The binder covered a largely helical surface near the C-terminus of the bacterial HTH-type transcriptional regulator SinR, where aromatic and aliphatic side chains lay among polar and charged ones.

The target sequence was: MGWDTGVTVATPLGDKIRRLRREQKLSLDALAAAAGMSKSYLWELENNDDANPTMEKLASIAAVLNVTPEFLAHNELADQPEDAFDKAFFRNYKTLKPETKHQLLEILKTLKKTQG

The starting design, a 75-residue minibinder, was: SSLPIVFDYVARILFYFLRRKSPGTRERVVRDVAPRLFRVALTQLGGPGAEAEARRLVRGFERSYRRREAEDAAQ

The two are predicted to dock like this:
């Protein structure tokens, strides 16, 4: 089946944290210390698909990684705006004219780039 | 209208992206984003009164951003 080779398993929060951490050249220890949590707690977040941290914990990690908690939780915001998290935003976003949606996505993409 | 909710979300995202930047950088980026959101509002609204409503929406975005900044500074 062609789609099996092109489909990435849904990206759990932990995989997103690990990817962003590695892109910024941070060790697990460095991220944990900067975010004010233990290394073993952060390891659980990165490696346990059932982890469900509070928004406060997400915000601490997001601050160190220079992203929003919403971006961390919704890695597909700019690419797949139909994510179920933050449904109010996406419900309202979907009602906009196609032209308007395009303009908003371009603004959001620019903001993501400025974090680097 | 859907735009107030959408613009409030943009303010939330912008605040998180900018919270570790210098005050001058934060001010410049907000100032650069506001005219783009004005055009987004004009595109969506159209018709008579669209310009006035678009200005109102952009001021709402700016207030939402500034509120988040002030709350963060108070900590």
């Amino acid at each position: 089946m062609g789609w099996d080779t092109g489909v990435t398993v849904a990206t759990p929060l932990g995989d997103k944290i690990r990817r962003l951490r590695r892109e910024q050249k941070l060790s697990l220890d460095a991220l944990a210390a900067a975010a004010g949590m233990s290394k073993s707690y952060l390891w659980e977040l990165e490696n346990n698909d059932d982890a469900n941290p509070t928004m406060e914990k997400l915000a601490s990690i997001a601050a160190v990684l220079n992203v929003t908690p919403e971006f961390l939780a919704h890695n597909e915001l700019a690419d797949q705006p139909e994510d179920a998290f933050d449904k109010a935003f996406f419900r309202n976003y979907k009602t906009l004219k196609p032209e308007t949606k395009h303009q908003l996505l371009e603004i959001l993409k620019t903001l993501k780039k400025t974090q680097g | 209208s859907s735009l107030p909710i959408v613009f409030d979300y943009v303010a939330r995202i912008l605040f998180y992206f900018l919270r570790r930047k210098s005050p001058g950088t934060r001010e410049r980026v907000v100032r650069d984003v506001a005219p783009r959101l004005f055009r987004v509002a004009l595109t969506q609204l159209g018709g008579p009164g669209a310009e006035a409503e678009a200005r109102r929406l952009v001021r709402g975005f700016e207030r939402s951003y500034r509120r988040r900044e002030a709350e963060d500074a108070a900590q």

All structures were predicted, and every outcome was computed from those models rather than measured. Each round mutated the incumbent, the best design up to that point.

In the first round, Y16Q/V40F was predicted to reduce affinity. Binder Tyr16, in the first helix, had rested against target Thr68, and binder Val40, in the second, against target Gln103 and Leu104. The variant could not be placed reliably, so crowding by the larger phenylalanine remained only a possible explanation.

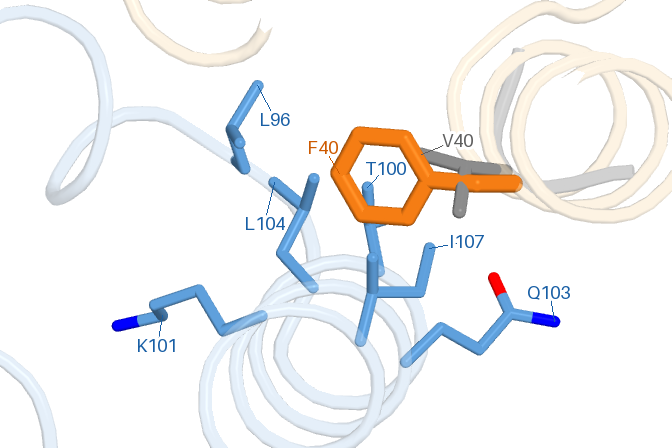
V40F is laid onto the earlier pose near target Gln103 and Leu104, with the old side chain gray, the new one orange and target residues blue. In every panel, a dashed line is a polar contact in that particular model; the text follows the consensus of the predictions, so the two can differ.

In the L3K/R19A variant, the modelled interaction was weakened. Both positions lay in the first helix, where Leu3 had only grazed target Leu96, and Arg19 target Ala63 and Val67. No dependable pose emerged, and such marginal contacts did not explain the loss.

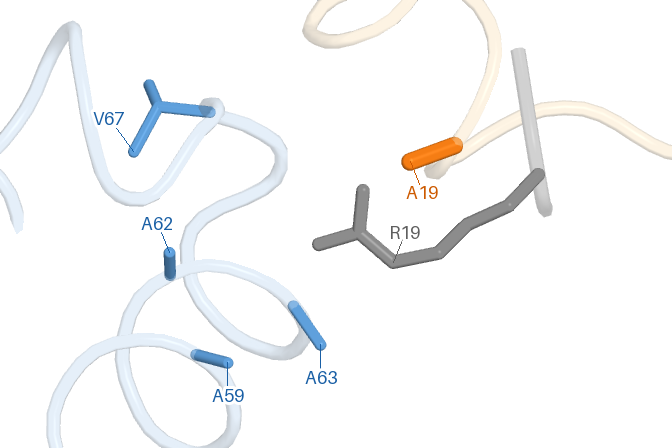
R19A is laid onto the earlier pose near target Ala63 and Val67.

The third round, I5N/Y16I, left predicted affinity about level, and the starting design was retained. Binder Asn5 lay against target Asn92 as isoleucine had, while Ile16 lost the tyrosine's contact with target Thr68. The binder shifted, bringing its Arg12 onto target Phe85.

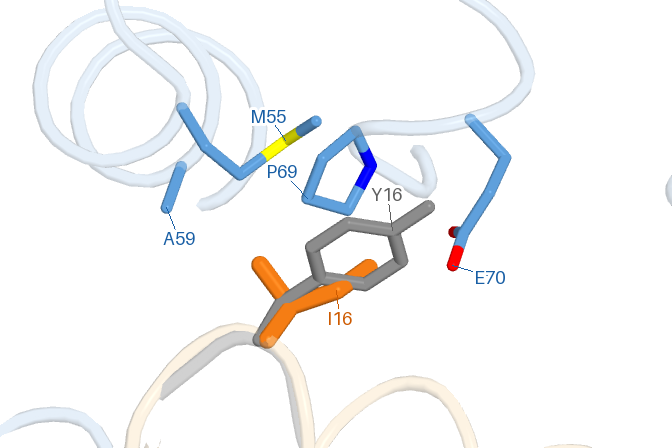
Y16I is shown in the new pose with target Met55, Pro69 and Glu70.

Predicted binding after I13E/Y16L was better than that of the incumbent, and both mutations were carried forward. Binder Ile13 had only brushed target Leu108 and Leu111, whereas Glu13 packed against Leu108 and formed a salt bridge with target Lys112. Glutamate plausibly suited this spot because its methylenes could meet the leucine while its carboxylate reached the lysine. Binder Leu16 gave up target Thr68, and in the shifted pose binder Ile5 met target Ala88, while Asp8 and Arg12 met target Phe85. Neither mutation could be credited alone.

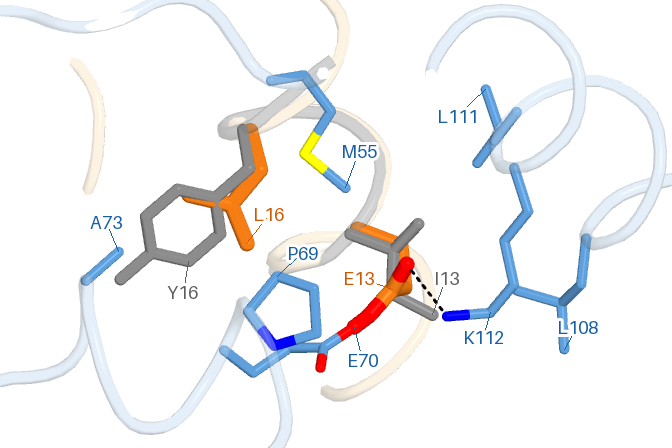
I13E/Y16L is shown in the new pose with target Glu70, Leu108, Leu111 and Lys112.

F17A was expected to leave binding essentially unchanged, and the incumbent stood. Binder Phe17, late in the first helix, had packed against target Leu111 and Thr114, while alanine only skimmed these and Gln115. The ring apparently contributed little net benefit.

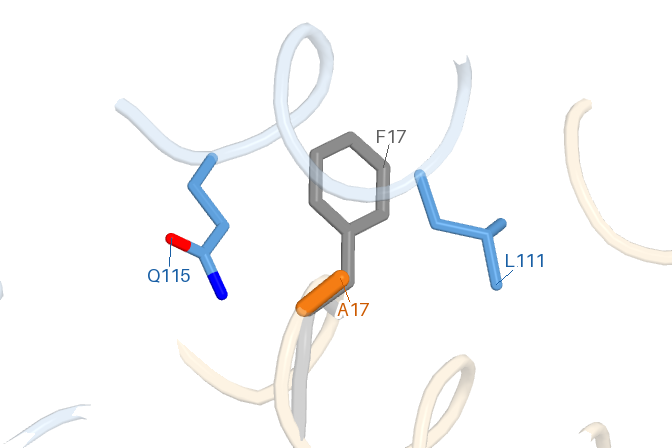
F17A is shown in the new pose beside target Leu111 and Gln115.

In the sixth round, R12Y/R36E was predicted to reduce affinity sharply. Binder Arg12 had lain against target Phe85 and formed a salt bridge with Asp86, and binder Arg36 had covered target Ile107. Tyrosine could not supply that positive charge, and glutamate offered a shorter aliphatic stem than arginine. Either might have mattered, but the variant had no trustworthy pose.

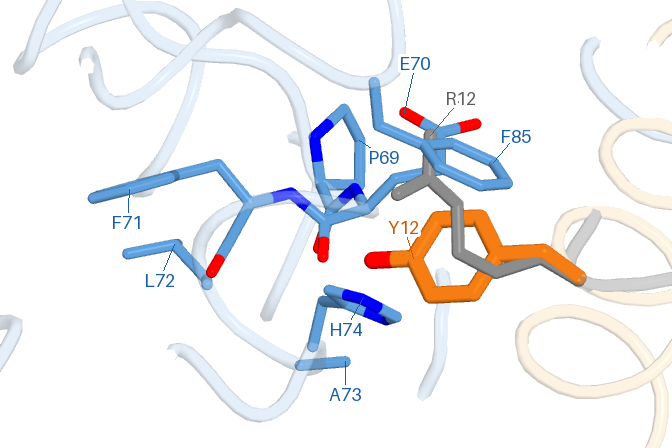
R12Y is laid onto the earlier pose near target Glu70, His74 and Phe85.

In the L3W/L16V variant, the computed interaction was greatly weakened. Binder Leu3 had scarcely reached target Leu96, Leu16 had no stable partner, and the variant's placement was uncertain, so contacts offered no explanation. The bulk of tryptophan or the lower helix propensity of valine may have contributed.

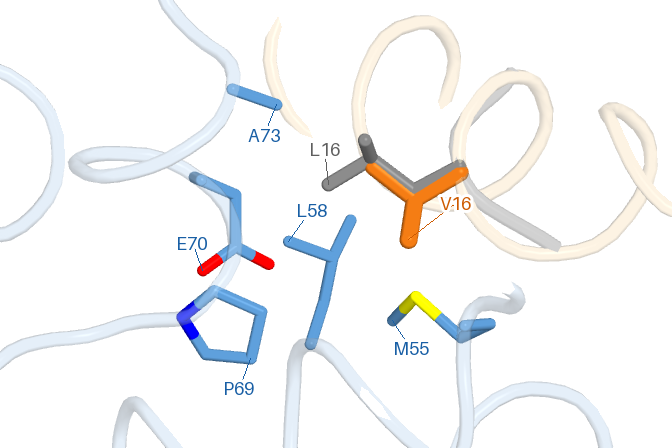
L16V is laid onto the earlier pose near target Met55, Pro69 and Glu70.

With E13F/A70D, predicted affinity fell. Binder Phe13 packed against target Leu77, Leu108 and Leu111 but forfeited the salt bridge to Lys112, while position 70, in the binder's third helix, made no lasting contact in either form. As the pose moved, binder Tyr9 gained a hydrogen bond to target Asp86, but Asp8 left target Phe85 and Phe17 left target Thr114. The added hydrophobic contact seemed not to repay these losses, although A70D could have carried its own cost.

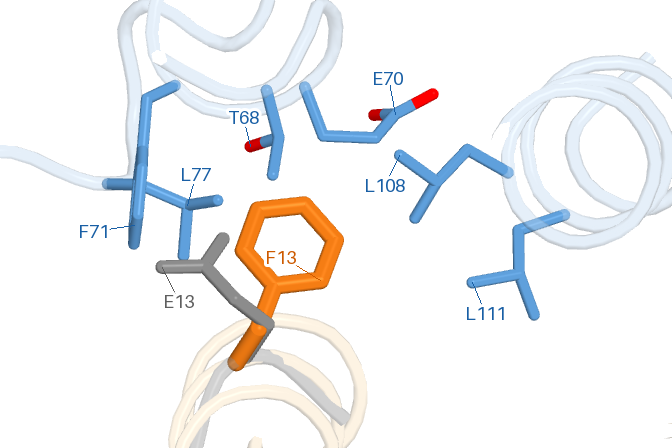
E13F is shown in the new pose with target Leu77, Leu108 and Leu111.

Modelled binding after S2R was worse than that of the incumbent. At the start of the binder's first helix, Arg2 kept the serine's hydrogen bonds to target Asn92 and Thr95 and added packing against Thr95, while binder Leu3 settled onto target Leu96. The contacts did not account for the decline, which might have reflected the cost of ordering a long, positive side chain at a helix N-terminus.

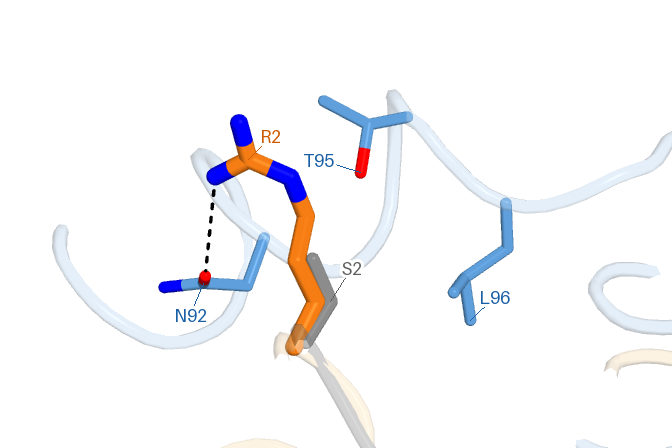
S2R is shown in the new pose with target Asn92, Thr95 and Leu96.

In the tenth round, S2P/L14A was expected to strengthen binding, and the variant became the incumbent. Binder Pro2 gave up the serine's hydrogen bonds and packed against target Asn92 and Leu96. Proline is well tolerated in the first turn of a helix, and its compact ring may have suited the neighbouring leucine. Binder Ala14 still contacted target Leu111 despite its smaller size, and a shift in pose brought binder Val33 onto target Ile107. The effects of the two mutations were not separated.

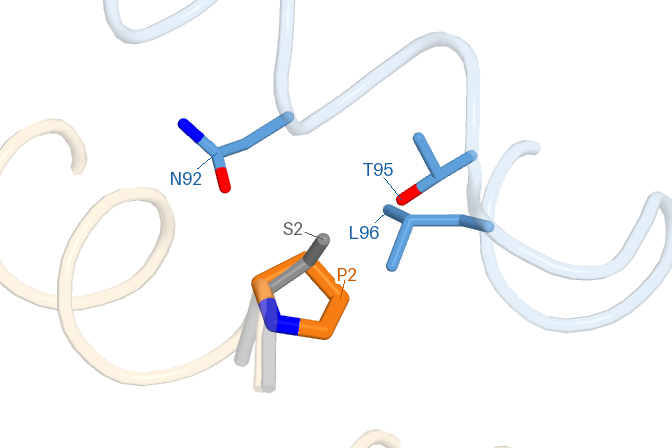
S2P is shown beside target Asn92, Thr95 and Leu96.

Y9E/L37Y was predicted to reduce affinity severely. Binder Tyr9 had sat among target Phe85, Phe89 and Leu108, and Leu37, in the second helix, against target Ile107. No reliable pose was obtained, but a carboxylate in that hydrophobic cluster was probably costly, and the larger residue at position 37 may also have fitted poorly.

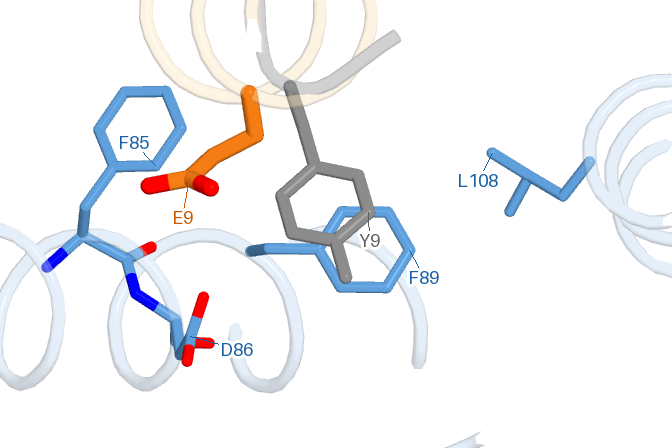
Y9E is laid onto the earlier pose among target Phe85, Asp86, Phe89 and Leu108.

In the S1L/T43H variant, the predicted interaction was weakened. The binder's first residue only grazed target Asn92 in either form. In the second helix, Thr43 had packed against target Glu99 and Gln103 and hydrogen-bonded to the latter, whereas His43 made only a backbone hydrogen bond to target Lys97. The pose shifted, and binder Val40 gained contact with target Leu104.

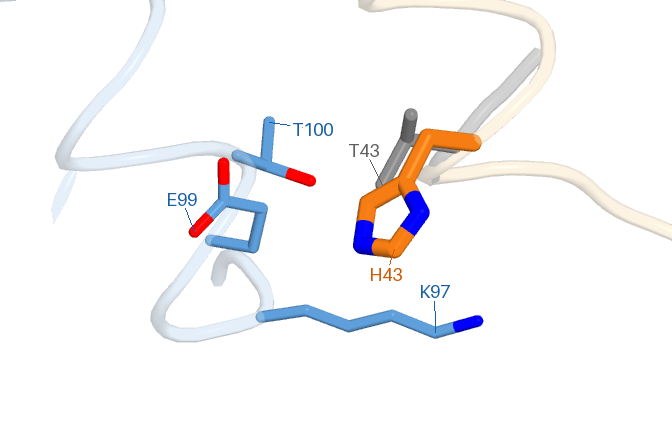
T43H is shown in the new pose with target Lys97, Glu99 and Thr100.

Computed affinity went down with P2N/R39E. Binder Asn2 stayed against target Asn92 and restored a hydrogen bond to Thr95, but lost the proline's contact with Leu96. Binder position 39 remained at the fringe of target Gln103. The result was consistent with a preference for proline, although the charge reversal could also have been responsible.

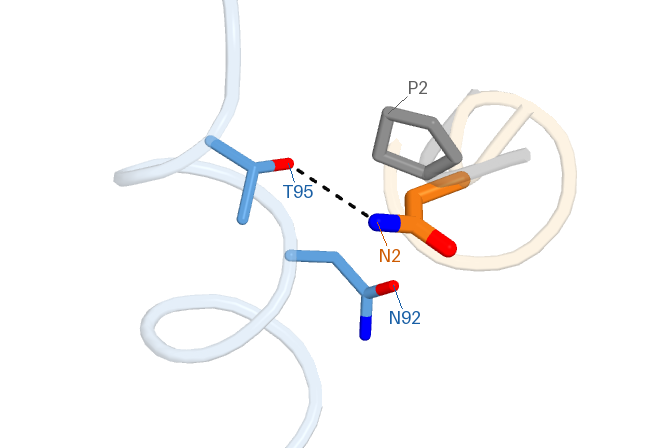
P2N is shown in the new pose beside target Asn92 and Thr95.

Predicted binding after V40L/Q44L was poorer than that of the incumbent. Binder Leu40 extended the valine's contact with target Gln103 to Leu104 and Ile107. Binder Gln44, however, had packed against target Leu96, Lys97 and Thr100 and hydrogen-bonded to the last two, and leucine retained only the packing on Thr100. The pose moved, bringing binder Leu16 to target His74 while Val6, Val33 and Thr43 left target Asn92, Ile107 and Glu99, respectively. Loss of the glutamine's polar network was a likely cause, though bulk at position 40 could not be excluded.

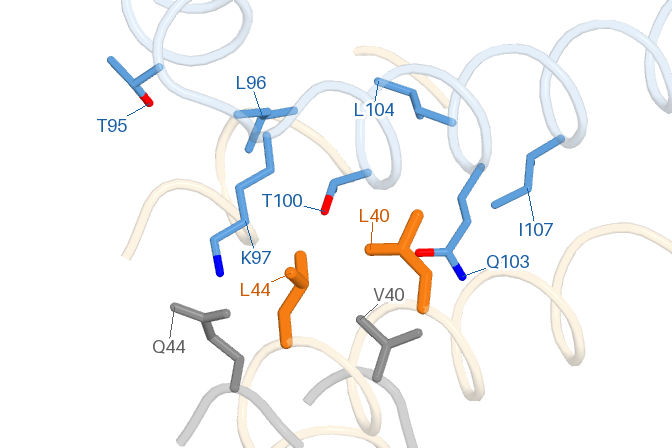
V40L/Q44L is shown with target Leu96, Lys97, Thr100, Gln103, Leu104 and Ile107.

V33I/T43H was expected to make little difference to binding and was not adopted. Binder Ile33 kept the valine's contact with target Ile107 and also reached Leu111, while His43 again exchanged the threonine's contacts for a backbone hydrogen bond to target Lys97. The extra packing may have offset a cost of histidine, or the earlier decline may have owed more to S1L.

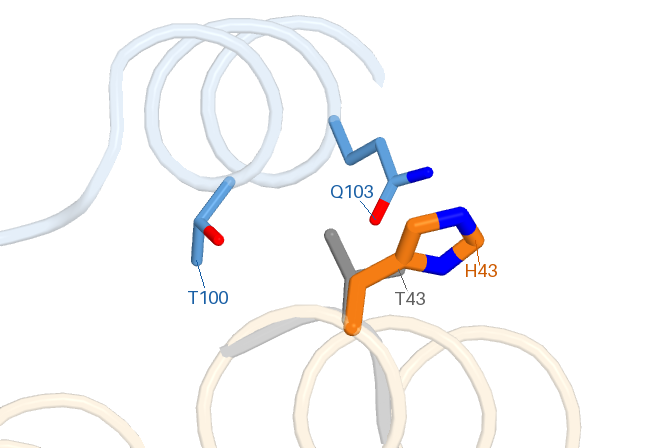
T43H is shown in the new pose beside target Thr100 and Gln103.

In the sixteenth round, F17A was predicted to enhance affinity and was kept. Binder Phe17 had by then packed only against target Leu111, whereas Ala17 met both Leu111 and Gln115. Binder Lys21, in the following loop, now rested on target Thr114 and hydrogen-bonded to its backbone, suggesting that removing the ring allowed a closer approach. Since the same mutation had been neutral in the fifth round, its benefit apparently depended on the S2P/L14A background.

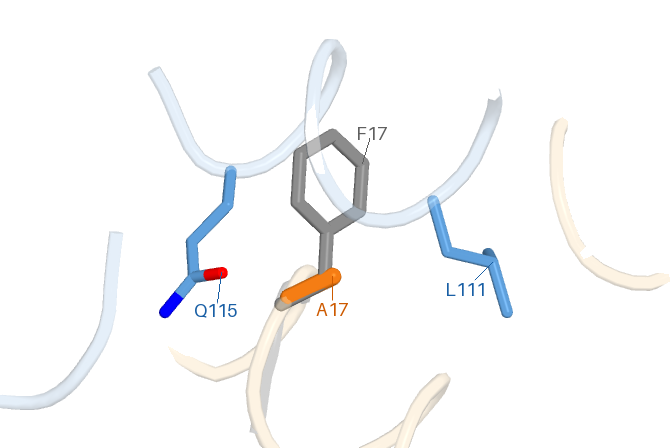
F17A is shown in the new pose with target Leu111 and Gln115.

The best design overall thus carried S2P/I13E/L14A/Y16L/F17A. It had a confidently modelled interface and was predicted to bind far better than the start.

Its sequence was: SPLPIVFDYVAREAFLALRRKSPGTRERVVRDVAPRLFRVALTQLGGPGAEAEARRLVRGFERSYRRREAEDAAQ

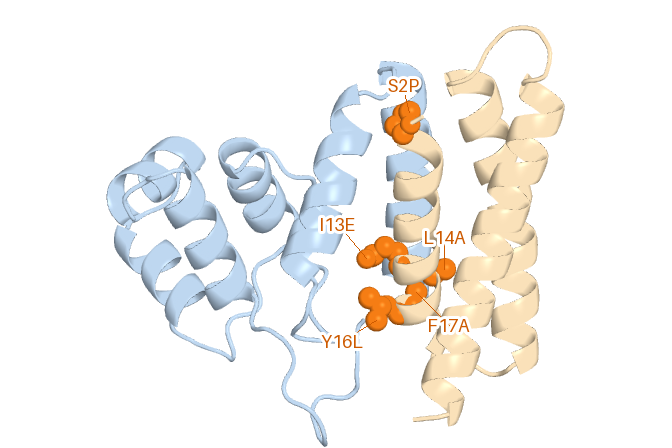
The final complex is shown with the target pale blue, the binder pale orange and the side chains that differ from the start as orange spheres.

Taken together, the predictions favored a binder that laid two helices across the hydrophobic face of SinR. On the first, Val6 and an aromatic Tyr9 together covered target Phe85, Phe89, Leu104 and Leu108, and a positive Arg12 paired with a target carboxylate, finally Glu82. Compact residues were preferred toward the ends of this helix, with proline at position 2 against target Leu96 and alanines at 14 and 17 against target Leu111. Binder Glu13 remained on target Leu108, although its salt bridge was absent from the final model. On the second helix, Val33, Arg36 and Leu37 surrounded target Ile107, a small Val40 met target Gln103, and polar Thr43 and Gln44 supplied hydrogen bonds along target Lys97 to Gln103.

The predictions disfavored arginine at binder position 2. With less certainty, because these mutations came in pairs, they also argued against acidic residues at 9 or 36, larger side chains at 37 or 40, phenylalanine at 13, and replacing Leu3, Arg12 or Gln44.